The target was a putative bacterial adenylyl-sulfate kinase, possibly represented here by a single domain. Its binding site combined a short, hydrophobic strand with neighboring helices and loops, giving a largely nonpolar surface interspersed with charged and polar side chains.

Target sequence: MTQHPESAALTGNGRVLWLTGLSGTGKSTLARILDARLRDDGALPVLLDGDELRAAIGDGTAGYDRDGRRRNAWRIARLAALFGNQGHLVIVATMSLFHEIHAWNRFHQPGYLEILLEADLATLAGRDPKGLYRRHAAGDERHVGGLDLAVELPEKPDLRLVTDSGASPADLAERVLAALGRG

Starting sequence of the 63-residue minibinder: SAEEEIKAKARAFAGILSEESLAAFVDFVKEMIEDGDDENVELAKEFLKYLSEELKKKRRRRR

Predicted starting complex, target first:
């Protein structure tokens, strides 16, 4: 199939899939499953995981105050638009804290699909994959979204995925793929 | 090591991005460094180094 695109920029329409939610909701896990599934279908998505991107470009502002998180959130949004407008299929996994970014995304990201992953705080604290909630409870961590740092999650996402209700990550990925028209 | 991880990330992007997109990404990282907001700009400079190397490789293959 000539439909294996040579780099996604040569395949026509770009799209931006924006996965957001609090720490522990499973954003990176779902993003990796979507990446693998899309590659199995012959796509070449660009995965922008906020934690991994910070490690590669590195300014250390994640886990800091609101201004640092705002700067990082804008970097990710602008990078997603850069690649999406070049024709790439972009998967973003990030904790978006700002309504201004969600609004900007809606107007500037091609084929924008906004997905909010939700779980209640008790479930997130039990999962605690980075030790973040545990360290916050011990007084060793500050600026934790959903606790001592106010969050501005999307008000009207295209999908809400409840990750603490028994659906597997694979089941949730199928819902996203269906919304992309690839299910 | 941190350097090996940065190099691996740059190669991963270059494997997916077209020459045009990779050139735009290089320019984007240069602008981030020039903005001067980062206390630890050395990681970004290393990433830029490896991205730029990958861009040069892509350009040579088109010759």
């Amino acid at each position: 199939m000539t439909q294996h695109p040579e780099s996604a920029a040569l395949t026509g329409n770009g799209r931006v899939l924006w996965l957001t939610g609090l720490s522990g909701t499973g954003k990176s896990t779902l993003a990796r499953i979507l990446d693998a599934r899309l590659r199995d279908d012959g796509a070449l998505p660009v995965l922008l995981d906020g934690d991994e991107l910070r490690a590669a470009i590195g300014d250390g502002t994640a886990g800091y105050d609101r201004d640092g998180r705002r700067r990082n959130a804008w970097r990710i949004a602008r990078l997603a638009a850069l690649f999406g407008n070049q024709g790439h299929l972009v998967i973003v996994a990030t904790m978006s804290l700002f309504h201004e970014i969600h609004a900007w995304n809606r107007f500037h990201q091609p084929g924008y699909l906004e997905i909010l992953l939700e779980a209640d705080l008790a479930t997130l604290a039990g999962r605690d994959p980075k030790g973040l909630y545990r360290r916050h409870a011990a007084g060793d961590e500050r600026h934790v979204g959903g606790l001592d740092l106010a969050v501005e999650l999307p008000e009207k996402p295209d999908l809400r995925l409840v990750t603490d209700s028994g659906a597997s990550p694979a089941d949730l990925a199928e819902r996203v793929l269906a919304a992309l028209g690839r299910g | 090591s941190a350097e090996e991880e940065i190099k691996a990330k740059a190669r991963a992007f270059a494997g997916i991005l077209s020459e045009e997109s990779l050139a735009a990404f290089v320019d984007f990282v240069k602008e981030m460094i020039e903005d001067g907001d980062d206390e630890n700009v050395e990681l970004a400079k290393e990433f830029l180094k490896y991205l730029s190397e990958e861009l040069k490789k892509k350009r040579r293959r088109r010759r």

All structures and outcomes below reflect how a computational model saw the interface, and none was measured in the laboratory.

In the starting complex, helix 1 of the binder lay against target Val46, Leu48, Glu52 and Ala56. The following loop and helix 2 reached target His88, Phe83, Leu82, Leu79, Arg78, Arg75 and Ile57, while helix 3 met target Ala56 and Ile57. Each design carried one substitution in the binder and was compared with the parent sequence, meaning the best sequence up to that point.

Ser21Asp made computed binding go down sharply. In helix 2 of the binder, Ser21 had rested against target His88 and formed a hydrogen bond with it, whereas the aspartate design could not be placed reliably on the target. A small, neutral hydroxyl probably suited this close approach better than a carboxylate, which is costly to strip of water.

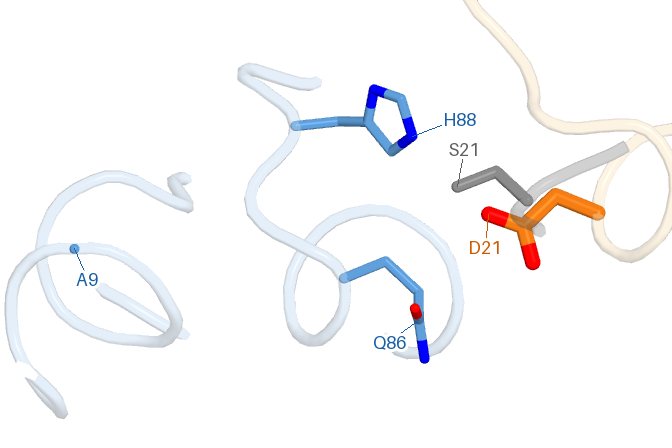
Ser21Asp near target Gln86 and His88, with the old side chain in gray, the new one in orange and target residues in blue. Each close-up shows one of several predicted models, with close polar atoms joined by dashes; the text counts only contacts that most of the models share.

The Leu17His design was a much poorer predicted binder. Leu17, in the loop after helix 1, had nestled against target Phe83 and His88. With histidine, the model settled on no dependable arrangement of the complex, suggesting that a flat, polar ring was a poor replacement for the aliphatic side chain.

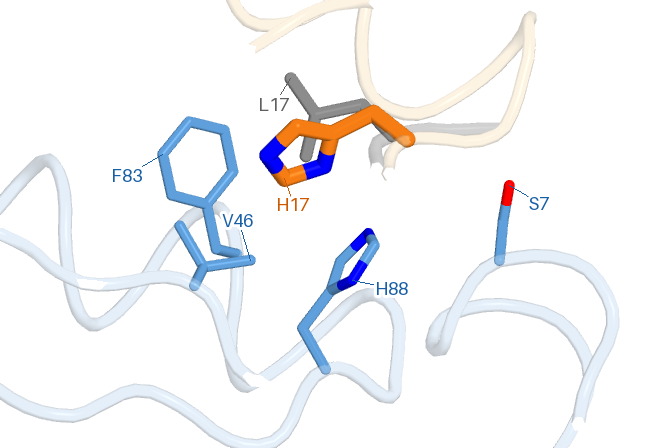
Leu17His near target Val46, Phe83 and His88, with the variant superimposed on the parent's pose.

With Lys9Leu, computed binding went up. Lys9 in helix 1 had formed a salt bridge with target Glu52 and leaned on Ala56. Leucine only grazed target Glu52, Leu53 and Ala56, but binder Phe13, one turn along the helix, gained contact with target Leu53. The salt bridge was evidently dispensable, and the improvement may have come from better nonpolar packing nearby. This design became the parent sequence.

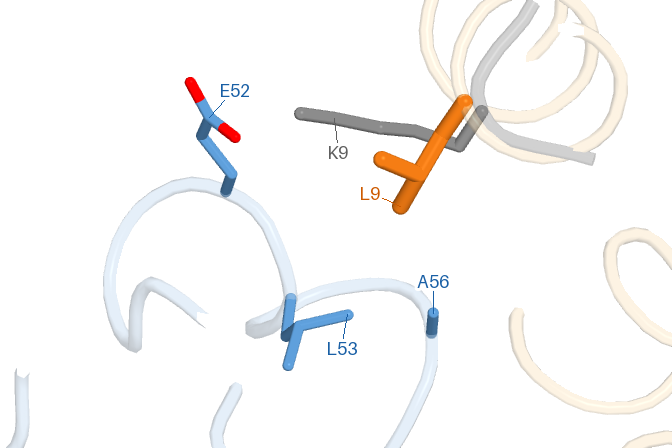
Lys9Leu beside target Glu52, Leu53 and Ala56.

Phe47Trp was expected to be a far weaker binder. In the parent, Phe47 of helix 3 made only light contact with target Ala56. Tryptophan pressed against target Ala56 and Ile57 and formed a hydrogen bond with the Ala56 backbone, yet binder Phe13 lost its contact with target Leu53. The larger ring may have won its local contacts at the expense of the fit elsewhere.

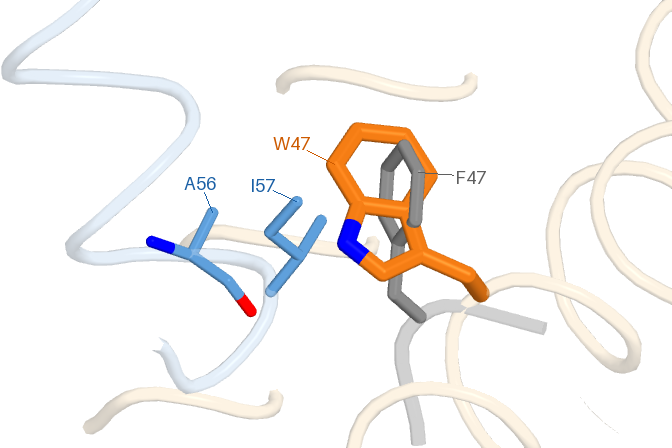
Phe47Trp beside target Ala56 and Ile57.

Computed binding fell steeply with Leu17Phe. The loop leucine's contacts with target Phe83 and His88 gave way to a complex whose geometry was uncertain. Because phenylalanine is nonpolar, polarity alone could not account for both results at this position; more likely, the space suited leucine's shape better than a rigid ring.

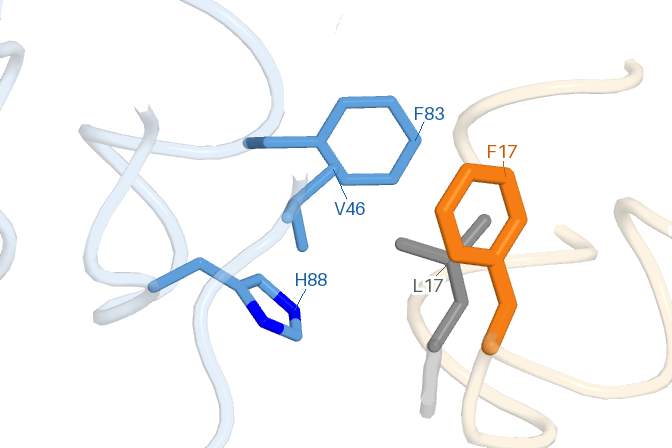
Leu17Phe near target Val46, Phe83 and His88.

Glu20Arg left predicted binding essentially unchanged. Both glutamate and arginine at this helix 2 position merely brushed target Gln86. Reversing the charge probably mattered little because the side chain lay at the rim, beside a neutral partner. The parent kept Glu20.

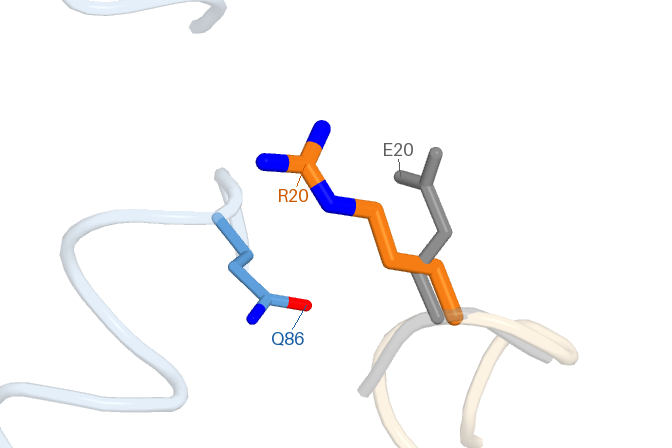
Glu20Arg beside target Gln86.

Phe28Leu gave a much poorer predicted binder. From helix 2, Phe28 had lain across target Arg75, Arg78 and Leu79, while the leucine design had no well-defined position on the target. An aromatic face can cover both a leucine and the long arginine side chains, and the smaller replacement presumably could not span them.

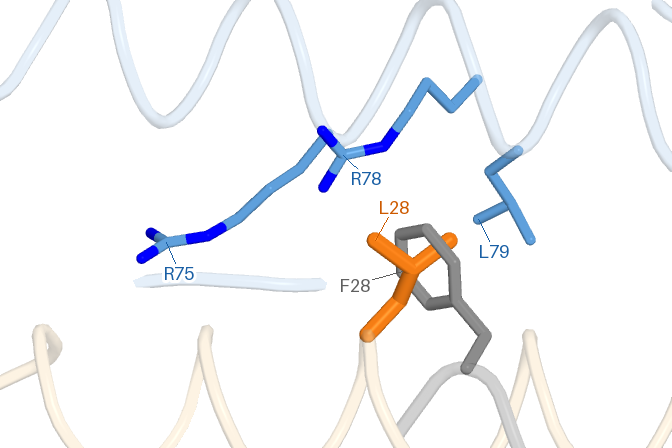
Phe28Leu near target Arg75, Arg78 and Leu79.

For Glu39Trp, computed binding went down by a wide margin. Glu39, in the loop between helices 2 and 3, had made only glancing contact with target Thr61. Tryptophan instead lay against target Ile57 and Arg75, and binder Asp38 gained contact with target Arg71. These added contacts did not explain the decline, although the bulky ring might have disturbed how the loop sat.

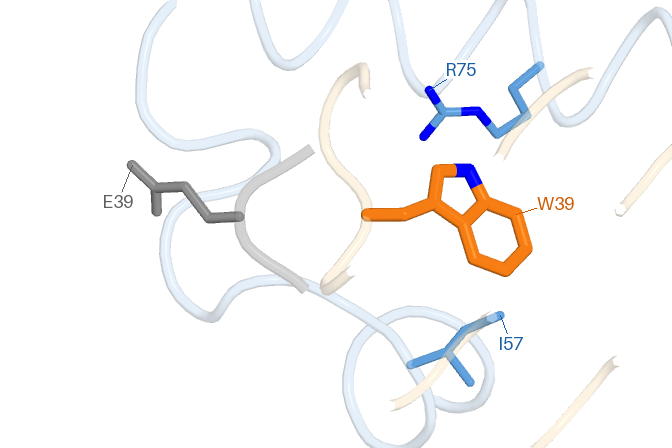
Glu39Trp near target Ile57 and Arg75, with the parent binder superimposed on the new pose.

The Phe28Glu design was expected to bind far more weakly. The ring's contacts with target Arg75, Arg78 and Leu79 were replaced by no trustworthy model of the complex. Although glutamate could in principle pair with either arginine, this result and that for leucine suggested that the patch needed a broad nonpolar face more than a complementary charge.

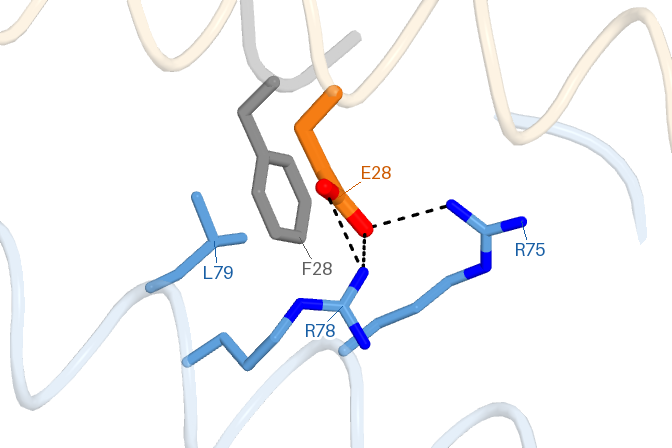
Phe28Glu near target Arg75, Arg78 and Leu79.

Gly36Ser produced a better predicted binder. Gly36, in the loop after helix 2, had no persistent contact with the target, and serine came just within reach of target Asp59. So light a contact hardly explained the gain; serine may also have steadied the loop, since it allows fewer backbone conformations than glycine. The substitution joined Lys9Leu in the parent sequence.

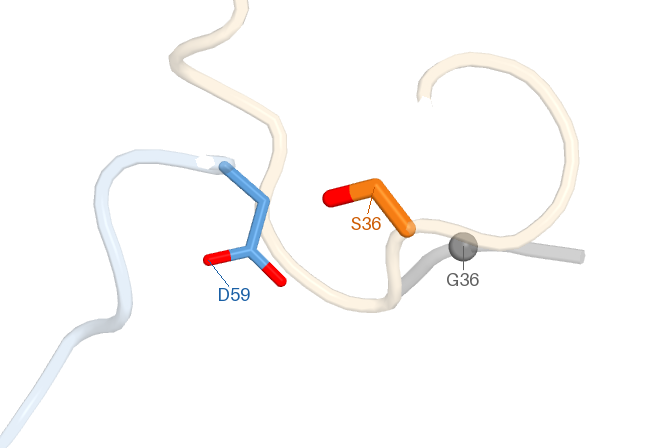
Gly36Ser beside target Asp59.

Phe47Leu lowered computed binding. In the current parent, Phe47 sat firmly against target Ala56 and Ile57, which the shorter leucine only skimmed. Taken with the larger drop for tryptophan, this suggested that phenylalanine was about the size needed to bridge helix 3 and the target.

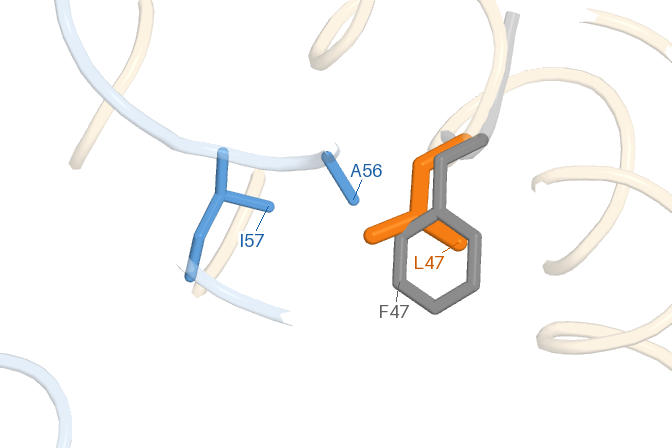
Phe47Leu beside target Ala56 and Ile57.

With Phe13Trp, the design was expected to be a much weaker binder. Both rings at this helix 1 position contacted target Val46, Leu48 and Leu53, so the contacts alone offered no explanation. The larger indole may have crowded a hydrophobic patch that phenylalanine already filled.

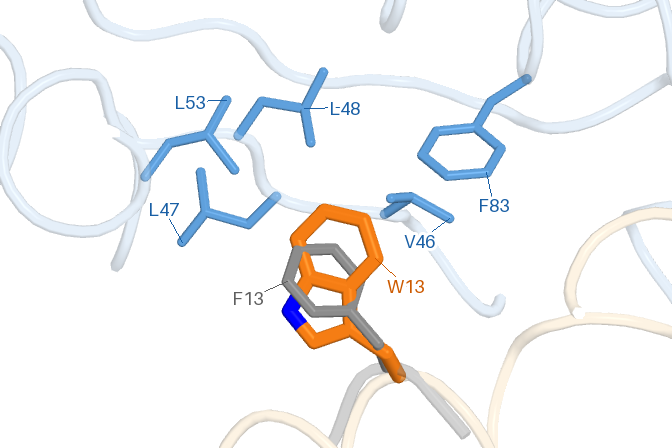
Phe13Trp among target Val46, Leu48, Leu53 and Phe83.

Leu17His, introduced this time into the parent carrying Lys9Leu/Gly36Ser, again sent computed binding sharply down. Here the loop leucine had contacted target Val46 as well as Phe83 and His88, and histidine once more left the binder's placement unresolved. The apparent preference for leucine thus held in both backgrounds.

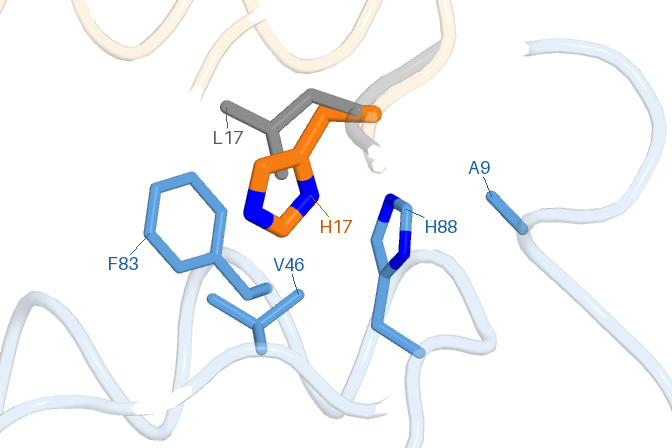
Leu17His near target Val46, Phe83 and His88, with the variant overlaid on the parent's pose.

Asp38Tyr was about as good a predicted binder as its parent. Asp38, in the loop before helix 3, had contacted target Asp59 and Thr61 and formed a hydrogen bond with the Thr61 backbone. Tyrosine lay against target Gly58 and Asp59 instead, and a backbone hydrogen bond between binder Ala44 and target Ala56 disappeared. Removing a negative charge near target Asp59 may have offset the lost bonds. The substitution was not carried forward.

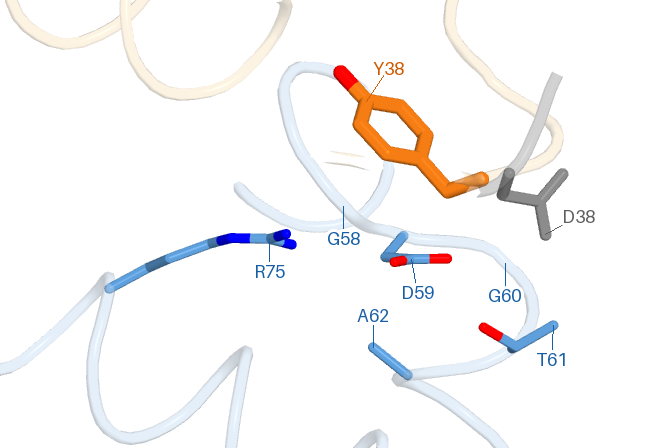
Asp38Tyr beside the target segment from Gly58 to Ala62 and target Arg75.

Computed binding went up with Ile16Val. At the end of helix 1, both isoleucine and valine rested against target Leu44 and Val46, leaving the contacts silent on the cause. Valine keeps the branched, nonpolar character with one carbon fewer, and perhaps sat more comfortably against the strand. It was adopted into the parent sequence.

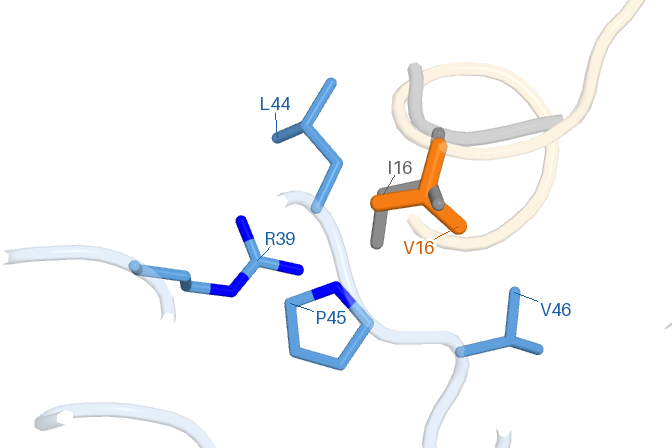
Ile16Val near target Arg39, Leu44, Pro45 and Val46.

Phe28Ile was a far poorer predicted binder. Phe28 in this parent covered target Arg75 and Leu79, whereas isoleucine retained only the contact with Leu79. As with leucine and glutamate, the probable shortcoming was the absence of a ring broad enough to cover the arginine and leucine together.

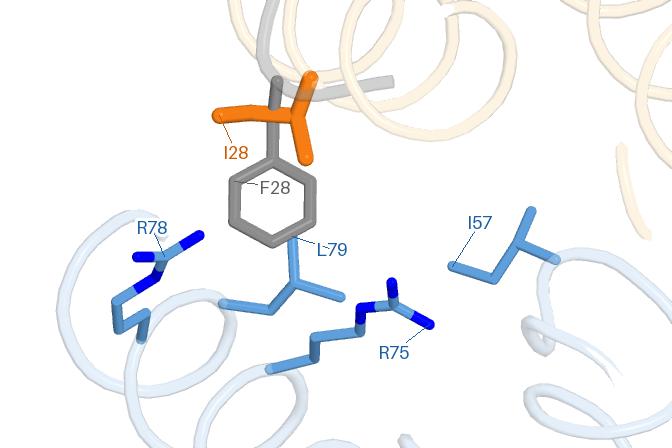
Phe28Ile near target Ile57, Arg75, Arg78 and Leu79.

The best design overall was Lys9Leu/Ile16Val/Gly36Ser. It was expected to be a much stronger binder than the starting sequence, and its interface was modelled with confidence.

Its sequence was: SAEEEIKALARAFAGVLSEESLAAFVDFVKEMIEDSDDENVELAKEFLKYLSEELKKKRRRRR

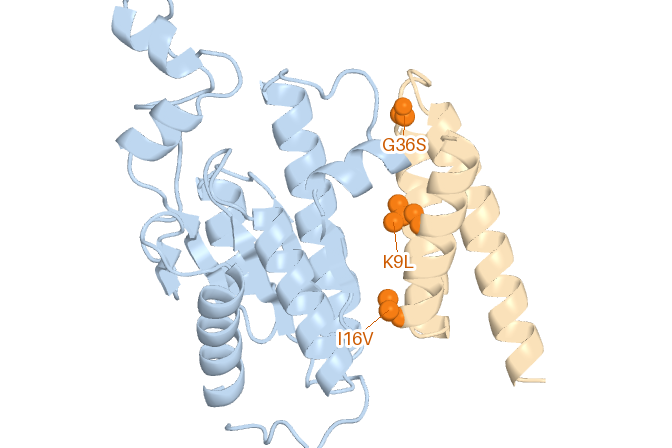
The whole final complex, with the target in pale blue, the binder in pale orange and the side chains that differ from the start as orange spheres.

Against this target, the predictions favored a closely fitted hydrophobic interface. It was carried by binder Phe13 on target Val46, Leu48 and Leu53; Leu17 on target Val46, Phe83 and His88; Phe28 on target Arg75 and Leu79; and Phe47 on target Ala56 and Ile57. Phenylalanine was preferred to every alternative tried at positions 13, 28 and 47, as was leucine at 17. Binder Ser21 supplied a small, neutral hydrogen-bonding partner for target His88. Binder Ala24, Phe25, Met32 and Ala44 extended the nonpolar surface over target Leu82, Leu79, Phe83 and Ile57, but were not varied.

Around these positions, the predictions favored modest side chains in the binder: leucine over lysine at 9, valine over isoleucine at 16 and serine over glycine at 36. Positions 20 and 38 tolerated the changes tried without benefit. The predictions argued against tryptophan at 13, 39 or 47, rings at 17, acidic residues at 21 or 28, and aliphatic replacements at 28 or 47. Side chains that matched the available space appeared to count for more than added bulk or additional contacts.